The target is thioredoxin: MKLEVLGTGCTKCKRMYDNVTEAVKKSGVLAEVTKVEALEEIVSRGVMMTPSLFLDGEEVVAGRVPTVNEIIEIIKENA

The starting binder is a nanobody, numbered sequentially along its chain: QLQLVESGGGLVQPGGSLRLSCEASGFIFGIDDEGWYRQAPGKQRELVAFIDSGGSTAYADSVKGRFTISRDNAKNTVYLQMNSLRPEDTAIYYCAKFVEEPLPGETVLKNYWGKGTPVTVSS

Co-folded model of the target and the binder:
């Protein structure tokens, strides 16, 4: 499973990354978590609102910070 | 490449104790977040005990007061001391290490897993 957090280092972007990594640790899923901060890469992905969360190449959250439990449920539904 | 090897599992009677070890080898870059997980037949893998890079620990409610996670950084080894074992503790126990790598324009967190060590608690 590949999880990508796209954002330029804002407070919400950092919070999403922290929540995603905590969810991975709590769920015990085999995953790679990438925080993408390069603006050119974020724009090339078609992201209009940050923070954005991608799961296996598909945007699953846009422009908000989901809770750790919400991310765990997203992981379980796609595991 | 980072490898994790669990040991110390086996058959034990209820009320007994076991100490699991997880030795890390290969490229080791600093002190990482680490944990013990278990999976019983027909159940999902669950977090048992966690130790962060700063040494703070957390435990599943079902093992609090009975299990202790500790780390020996000089040996690149994480331990799980399991006391007052119960039949419901029967599972395959896995260790995990969470390694964060900063790269230009991104940060990547990878998790690494051992192959597991079986623990059976039975009379």
């Amino acid at each position: 499973m590949k999880l990508e957090v796209l954002g330029t280092g804002c407070t919400k972007c950092k919070r999403m990354y922290d929540n995603v990594t905590e969810a991975v640790k709590k769920s015990g899923v085999l995953a790679e978590v990438t925080k993408v901060e390069a603006l050119e890469e974020i724009v090339s992905r078609g992201v209009m609102m940050t923070p954005s969360l991608f799961l296996d190449g598909e945007e699953v959250v846009a422009g908000r910070v989901p809770t750790v439990n919400e991310i765990i449920e997203i992981i379980k539904e796609n595991a | 490449q980072l490898q994790l090897v669990e040991s110390g599992g086996g058959l034990v009677q209820p009320g007994g104790s076991l100490r699991l070890s997880c030795e890390a080898s290969g490229f080791i870059f600093g002190i990482d977040d680490e944990g013990w997980y278990r999976q019983a037949p027909g159940k999902q893998r669950e977090l048992v005990a966690f130790i962060d890079s700063g040494g703070s620990t957390a435990y599943a409610d079902s093992v609090k007061g009975r299990f202790t996670i500790s780390r020996d950084n000089a040996k690149n080894t994480v331990y799980l001391q399991m006391n007052s074992l119960r039949p419901e503790d029967t599972a395959i126990y896995y260790c995990a290490k969470f390694v964060e790598e900063p790269l230009p324009g991104e940060t990547v967190l990878k998790n690494y897993w051992g192959k597991g060590t079986p623990v059976t608690v039975s009379s």

All structures and outcomes here are computed predictions, untested by experiment.

## Trial 1: D33Q, E100K and E106K

In the starting binder, Asp33 in CDR1 forms a salt bridge with target Lys25, while in CDR3 Glu100 hydrogen-bonds to target Tyr17 and Glu106 rests against target Thr34. The probable effect of these mutations on binding is a large impairment.

The variant cannot be placed reliably on the target. Removing three negative charges and adding two positive ones may disfavor the approach to target Lys25, but no single mutation can be blamed. The starting design remains the parent sequence.

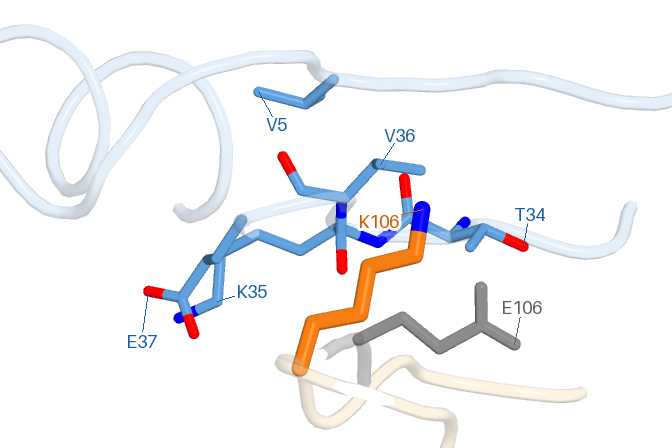
E106K laid onto the earlier pose, with the old side chain gray, the new one orange, and target residues including Thr34, Val36 and Glu37 blue. Throughout, dashed lines are the polar contacts of just the one model drawn; the text goes by what most predictions agree on, which may be fewer bonds.

## Trial 2: N111Q

Binder Asn111 in CDR3 hydrogen-bonds to the backbone of target Val29 and Ala31 and touches Leu30 between them. Versus the parent sequence, N111Q is predicted to bind far better.

Glutamine carries the same amide one carbon farther out. It keeps the hydrogen bonds and gives up the Leu30 contact, so the contacts alone do not explain the gain. N111Q is carried forward.

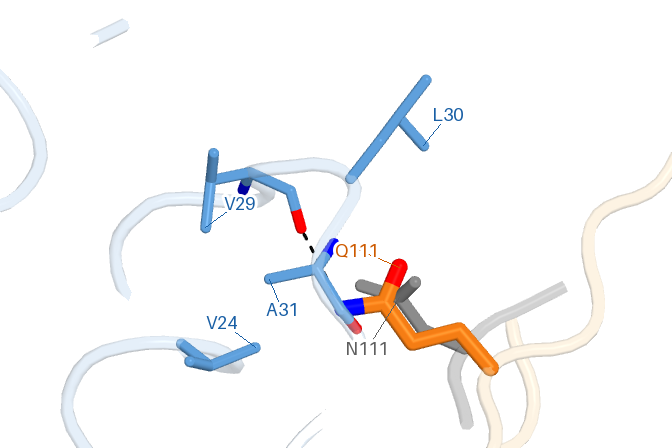
N111Q beside target Val24, Val29, Leu30 and Ala31.

## Trial 3: F50E and L109I

Binder Phe50 in CDR2 lies against target Lys25. Binder Leu109 in CDR3 touches target Thr21 and pairs its backbone with that of Val33. Modelled binding deteriorates sharply after these mutations.

Ile109 keeps those contacts and adds packing with target Tyr17 and Val33, though binder Glu100 stops leaning on Tyr17. Glu50 sits near target Glu22, so trading aromatic packing for charge repulsion is a plausible cause. The parent sequence stays.

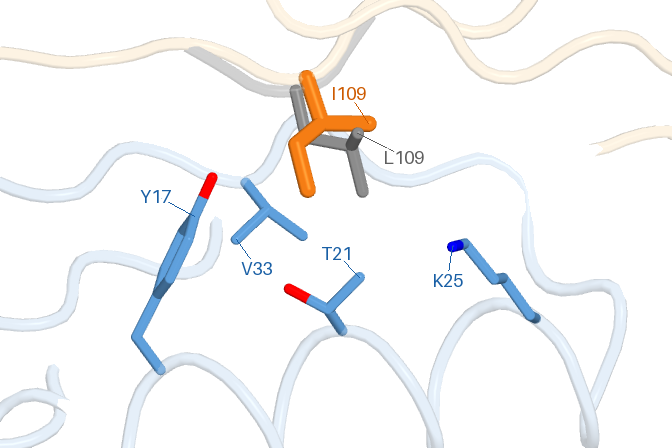
L109I among target Tyr17, Thr21, Lys25 and Val33.

## Trial 4: D33W, V108H and L109F

Binder Asp33 pairs with target Lys25, Val108 lies across target Glu32 and Thr34, and Leu109 meets target Thr21 and Val33. The prediction for this set is greatly impaired binding.

Trp33 still touches Lys25 but cannot form a salt bridge. His108 exchanges its packing for a hydrogen bond to Thr34, and Phe109 reaches Thr21, Lys25 and Val33. The lost charge pair may be responsible, although the histidine could contribute. None is kept.

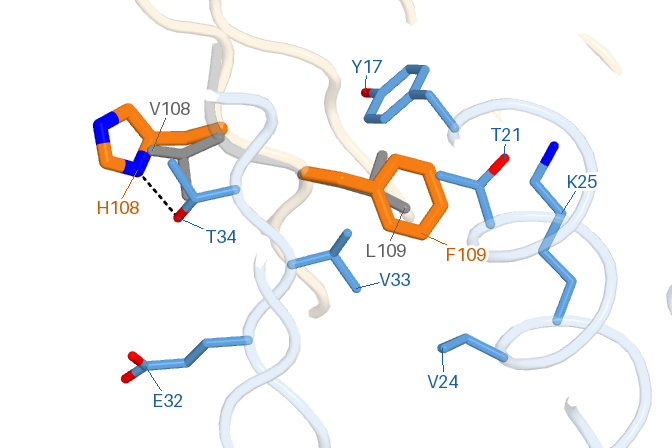
L109F and V108H with target Thr21, Lys25, Glu32, Val33 and Thr34.

## Trial 5: E100R

Binder Glu100 both hydrogen-bonds to and leans on target Tyr17, a helix residue. E100R probably impairs binding severely.

Arg100 loses those interactions and brings a positive charge close to target Lys25. Binder Thr107 also loses its packing with target Lys35. This single mutation suggests that the site suits an acidic hydrogen-bond acceptor much better than a cation, and Glu100 stays.

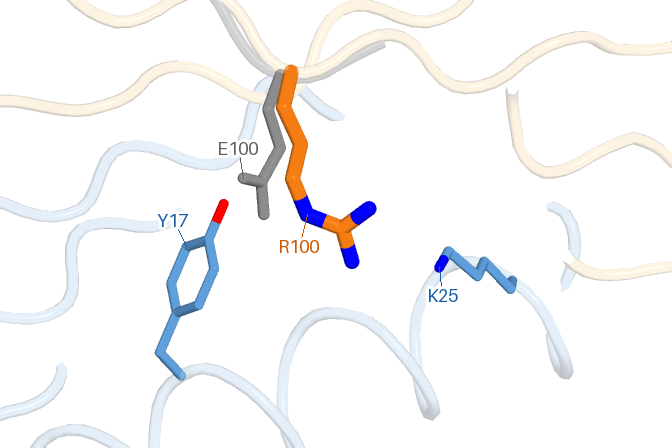
E100R near target Tyr17 and Lys25.

## Trial 6: D33N, G105L and E106A

Binder Asp33 supplies the salt bridge to target Lys25, Gly105 makes backbone hydrogen bonds with target Glu37 and Ala38, and Glu106 touches target Thr34. Compared with the parent sequence, the variant is expected to bind far worse.

The binder adopts a different pose, with Asn33 against target Leu39, Ala106 against target Gly63, and Leu105 only grazing the surface. Disturbing several anchors together may make the original arrangement untenable. The mutations are dropped.

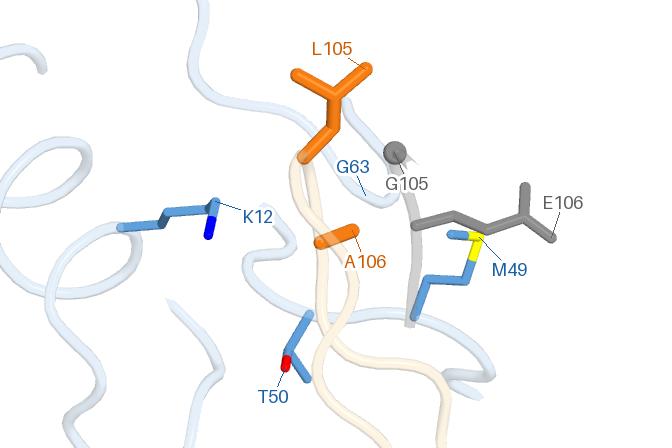
E106A and G105L near target Lys12, Met49, Thr50 and Gly63, with the old binder laid onto the new pose.

## Trial 7: V108I and L109F

Binder Val108 covers target Glu32 and Thr34, while Leu109 meets target Thr21 and Val33. Predicted binding remains comparable after both are enlarged.

Ile108 retains only Glu32. Phe109 keeps the backbone bond and spreads across target Tyr17, Thr21, Lys25 and Val33, and binder Gln111 gains contact with target Leu30. The larger hydrophobic side chains appear to fit, but more contact need not mean a better design. The parent sequence is unchanged.

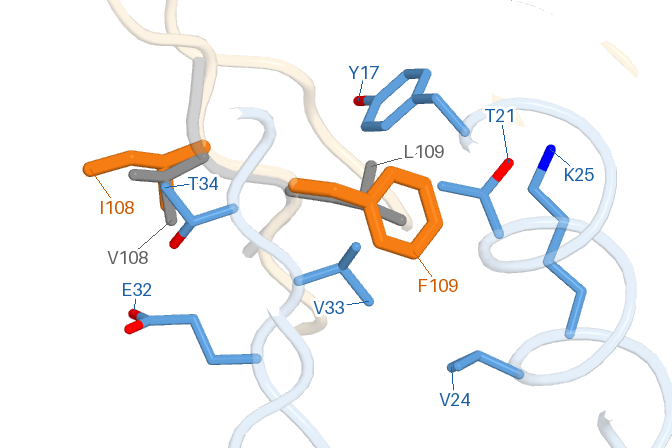
L109F and V108I with target Tyr17, Thr21, Lys25, Glu32 and Val33.

## Trial 8: E100V, G105M and Q111I

All three binder positions make hydrogen bonds: Glu100 to target Tyr17, Gly105 to the backbone of target Glu37 and Ala38, and Gln111 to that of Val29 and Ala31. The computed result is much weaker binding.

No dependable pose emerges. Valine and isoleucine cannot replace the side-chain hydrogen bonds, and methionine may restrict the loop, but these explanations rest on chemistry alone. None is carried forward.

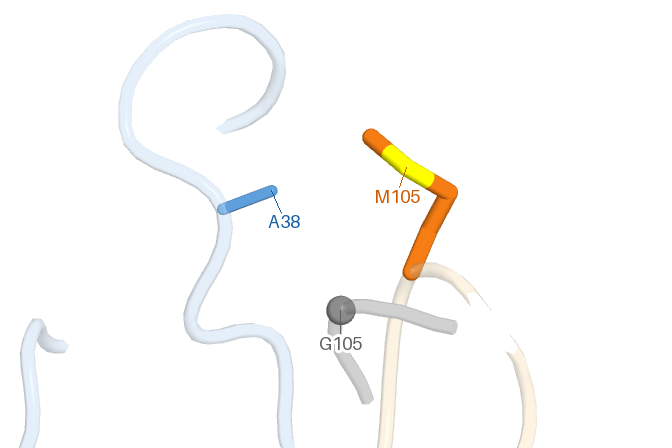
G105M with target Ala38.

## Trial 9: E106D

Binder Glu106 rests on target Thr34, and aspartate shortens it while preserving its charge. The probable effect on binding is an impairment.

Asp106 touches target Thr34 and Val36, but its carboxylate lies near target Glu41. Repulsion between the acids likely outweighs the added packing, and the parent sequence stands.

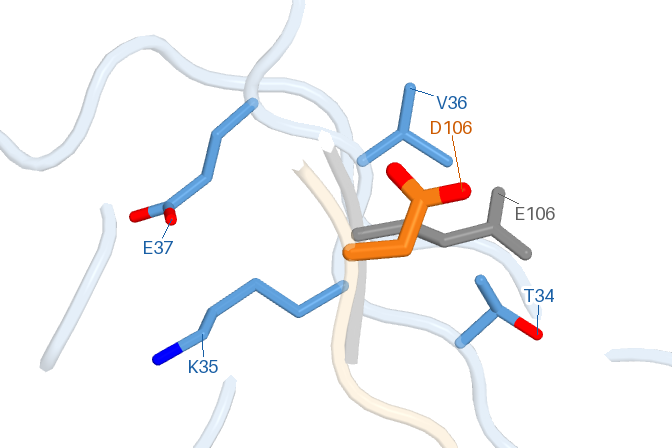
E106D beside target Thr34, Lys35, Val36 and Glu37.

## Trial 10: E106R and K110R

Binder Glu106 contacts target Thr34, and binder Lys110 forms a salt bridge with target Glu32. Versus the parent sequence, the double mutant is predicted to bind better.

Arg106 lies along Thr34 and Val36 and forms a salt bridge with target Glu41, while Arg110 preserves the bridge to Glu32. Binder Leu47 gains contact with target Lys26, and binder Val108 loses Thr34. The new charge pair is a likely reason and fits the E106D result, though neither arginine is tested alone. Both are carried forward.

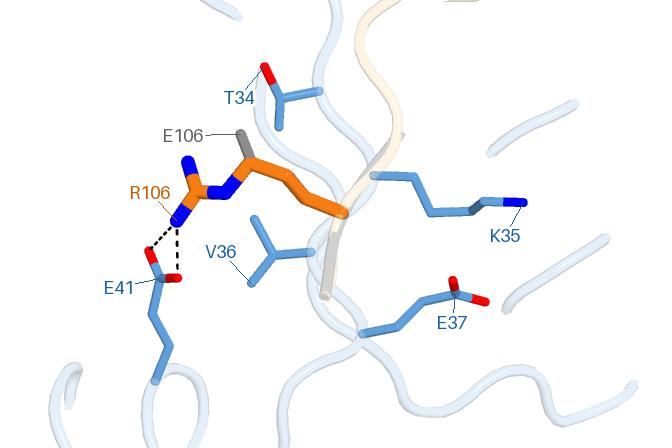
E106R with target Thr34, Val36 and Glu41.

## Trial 11: V108I

Binder Val108 now touches only target Glu32. Modelled binding stays about the same after V108I.

Ile108 makes the same contact, while binder Leu47 loses target Lys26. The extra carbon appears to find nothing useful on this strand, so Val108 stays.

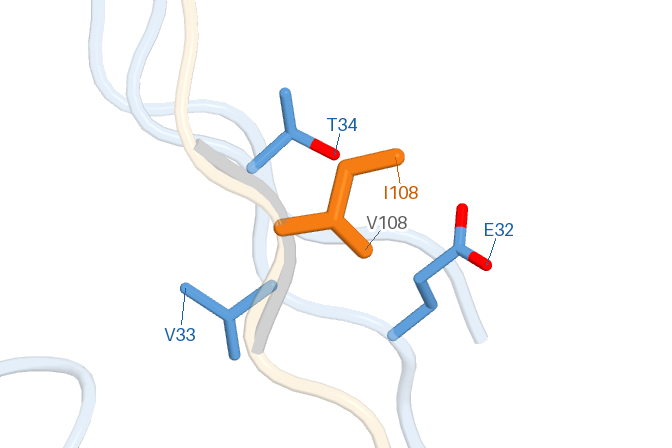
V108I over target Glu32, Val33 and Thr34.

## Trial 12: R106Q and T107D

Binder Arg106 pairs with target Glu41 and lies along Thr34 and Val36. Binder Thr107 holds target Lys35 through packing and a backbone hydrogen bond. The prediction is severely impaired binding.

Gln106 keeps only Thr34, and Asp107 keeps only the backbone bond, forming no salt bridge with Lys35. Losing both the charge pair and the packing probably accounts for the decline. Neither mutation is kept.

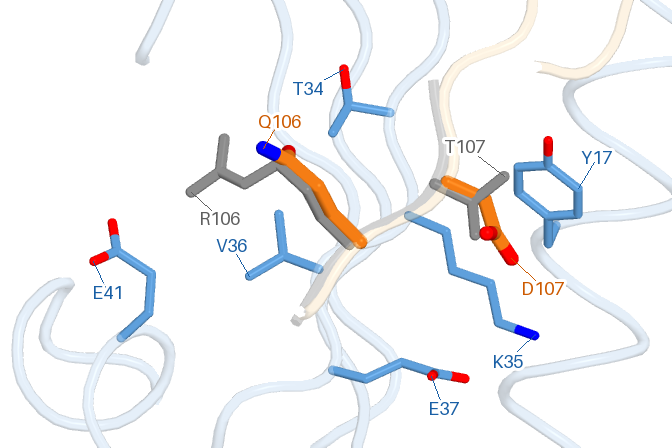
R106Q and T107D with target Thr34, Lys35, Val36 and Glu41.

## Trial 13: A58D, L109F and Q111N

Binder Ala58 in CDR2 has no consistent target contact. Leu109 sits against target Thr21 and Val33, and Gln111 bonds to the backbone of target Val29 and Ala31. Together, these mutations give a probable improvement in binding.

Asp58 likewise finds no lasting partner. Phe109 adds target Val24 and Lys25, while Asn111 keeps the hydrogen bonds, regains target Leu30 and adds a backbone pairing with Ala31. Binder Arg110 now also lies against target Glu32, and binder Leu47 leaves target Lys26.

Since L109F brings no clear gain in trial 7 and glutamine is strongly preferred in trial 2, the benefit may depend on the combination. All three enter the parent sequence.

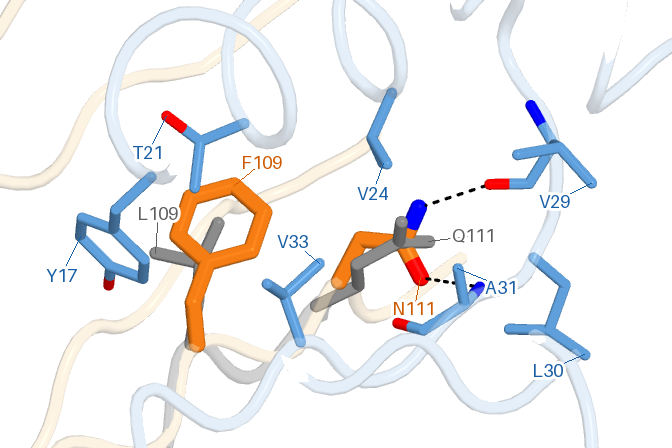
L109F and Q111N with target Thr21, Val24, Val29, Leu30, Ala31 and Val33.

## Trial 14: F50Y, F109W and N111G

Binder Phe50 touches target Lys25, Phe109 nestles between the target helix and Val33, and Asn111 grips the target from Val29 to Ala31. Against the parent sequence, this variant is expected to bind worse.

Trp109 keeps the same partners, but Tyr50 loses consistent contact and Gly111 only brushes Ala31. The losses at positions 50 and 111 therefore seem the likelier causes. The parent sequence is retained.

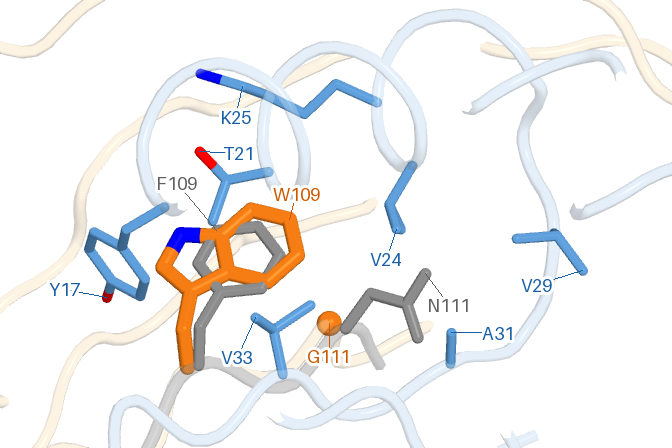
F109W and N111G with target Thr21, Val24, Lys25, Ala31 and Val33.

## Trial 15: F98D and T107Y

In CDR3, binder Phe98 presses against target Lys25, and Thr107 against target Lys35. Computed binding deteriorates greatly after these mutations.

Asp98 hardly reaches Lys25 despite its complementary charge. Tyr107 keeps the backbone bond but shifts its packing to target Glu37. Binder Phe50 also loses Lys25, and Phe109 loses target Val24, suggesting that the aromatic cluster on the helix loosens. Both mutations are discarded.

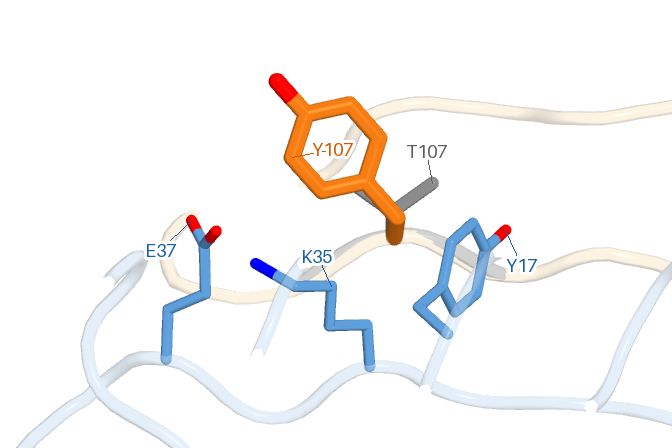
T107Y near target Tyr17, Lys35 and Glu37.

## Trial 16: G105L, V108I and N111L

Binder Gly105 bonds to the backbone of target Glu37 and Ala38, Val108 touches target Glu32, and Asn111 bonds to target Val29 and Ala31. The modelled outcome is heavily impaired binding.

Leu105 keeps its backbone bonds and adds packing, and Ile108 still meets Glu32. Leu111, however, loses its hydrogen bonds and merely skims the target. The missing amide is the most visible explanation, though replacing glycine may also cost something. The parent sequence stays.

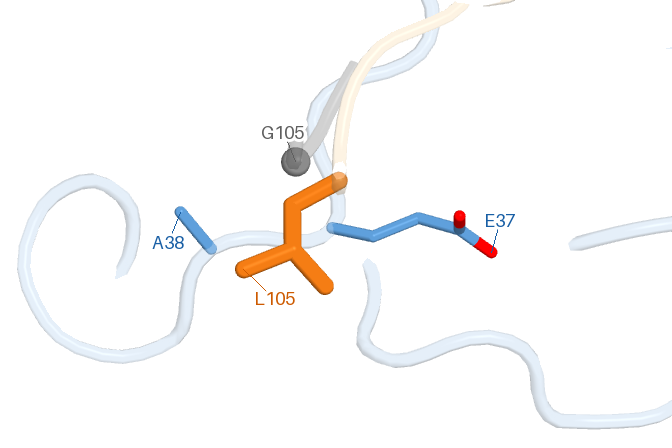
G105L beside target Glu37 and Ala38.

## Trial 17: E100Y and T107W

Binder Glu100 engages target Tyr17, and Thr107 engages target Lys35, each through packing and a hydrogen bond. The probable effect of these mutations is a large loss of binding.

Tyr100 makes only glancing contact with Tyr17, and Trp107 retains just the backbone bond. The bulky rings seem unable to reproduce the fit of the smaller polar residues. Neither is adopted.

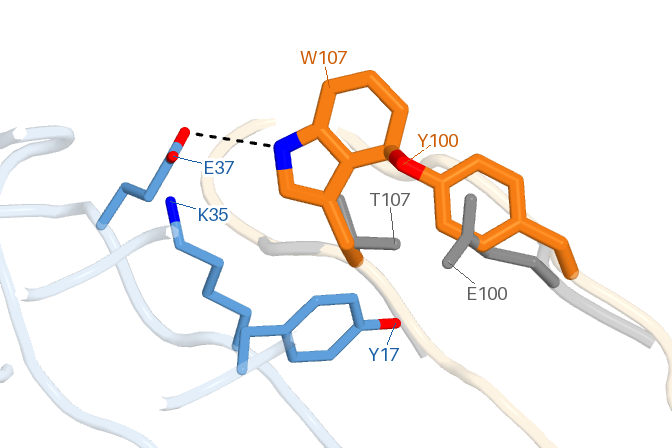
T107W and E100Y with target Tyr17, Lys35 and Glu37.

## The final design and its interface

The best design comes from trial 13. It carries A58D, E106R, L109F and K110R, with position 111 back at asparagine, and is predicted to bind far better than the start through a confidently modelled interface.

Its sequence is: QLQLVESGGGLVQPGGSLRLSCEASGFIFGIDDEGWYRQAPGKQRELVAFIDSGGSTDYADSVKGRFTISRDNAKNTVYLQMNSLRPEDTAIYYCAKFVEEPLPGRTVFRNYWGKGTPVTVSS

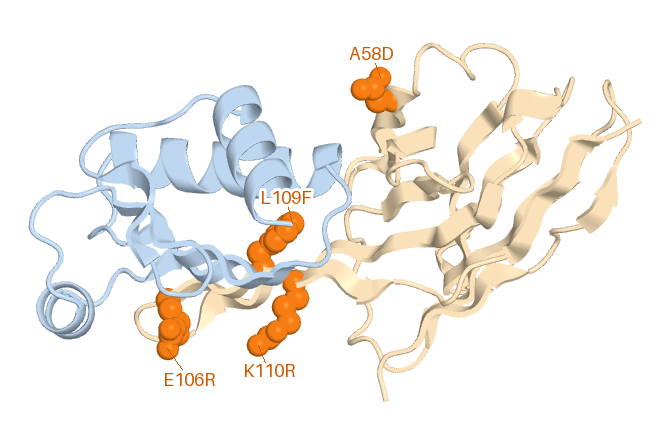
The final complex, with the target pale blue, the binder pale orange, and side chains that differ from the start as orange spheres.

The predictions favor a CDR3 that pairs with the target backbone: binder Gly105 with Glu37 and Ala38, Thr107 with Lys35, Phe109 with Val33, and Asn111 with Ala31. Along this stretch they favor threonine at 107, valine or isoleucine at 108, a sizeable hydrophobic residue at 109, and an amide at 111, whose preferred length may depend on the surrounding sequence. Positive side chains at 106 and 110 complement target Glu41 and Glu32.

On the target helix, they favor surrounding Lys25 with binder Asp33, Phe50 and Phe98, and meeting Tyr17 with binder Glu100. Framework Tyr37 and Trp113 cover target Gly28, though neither is varied.

The predictions disfavor an acid near target Glu41 and a positive charge at binder position 100. With less certainty, because the mutations come in groups, they also argue against an acid near target Glu22, bulky rings at 100 and 107, replacing Gly105, and giving up the salt bridge at 33 or the amide at 111.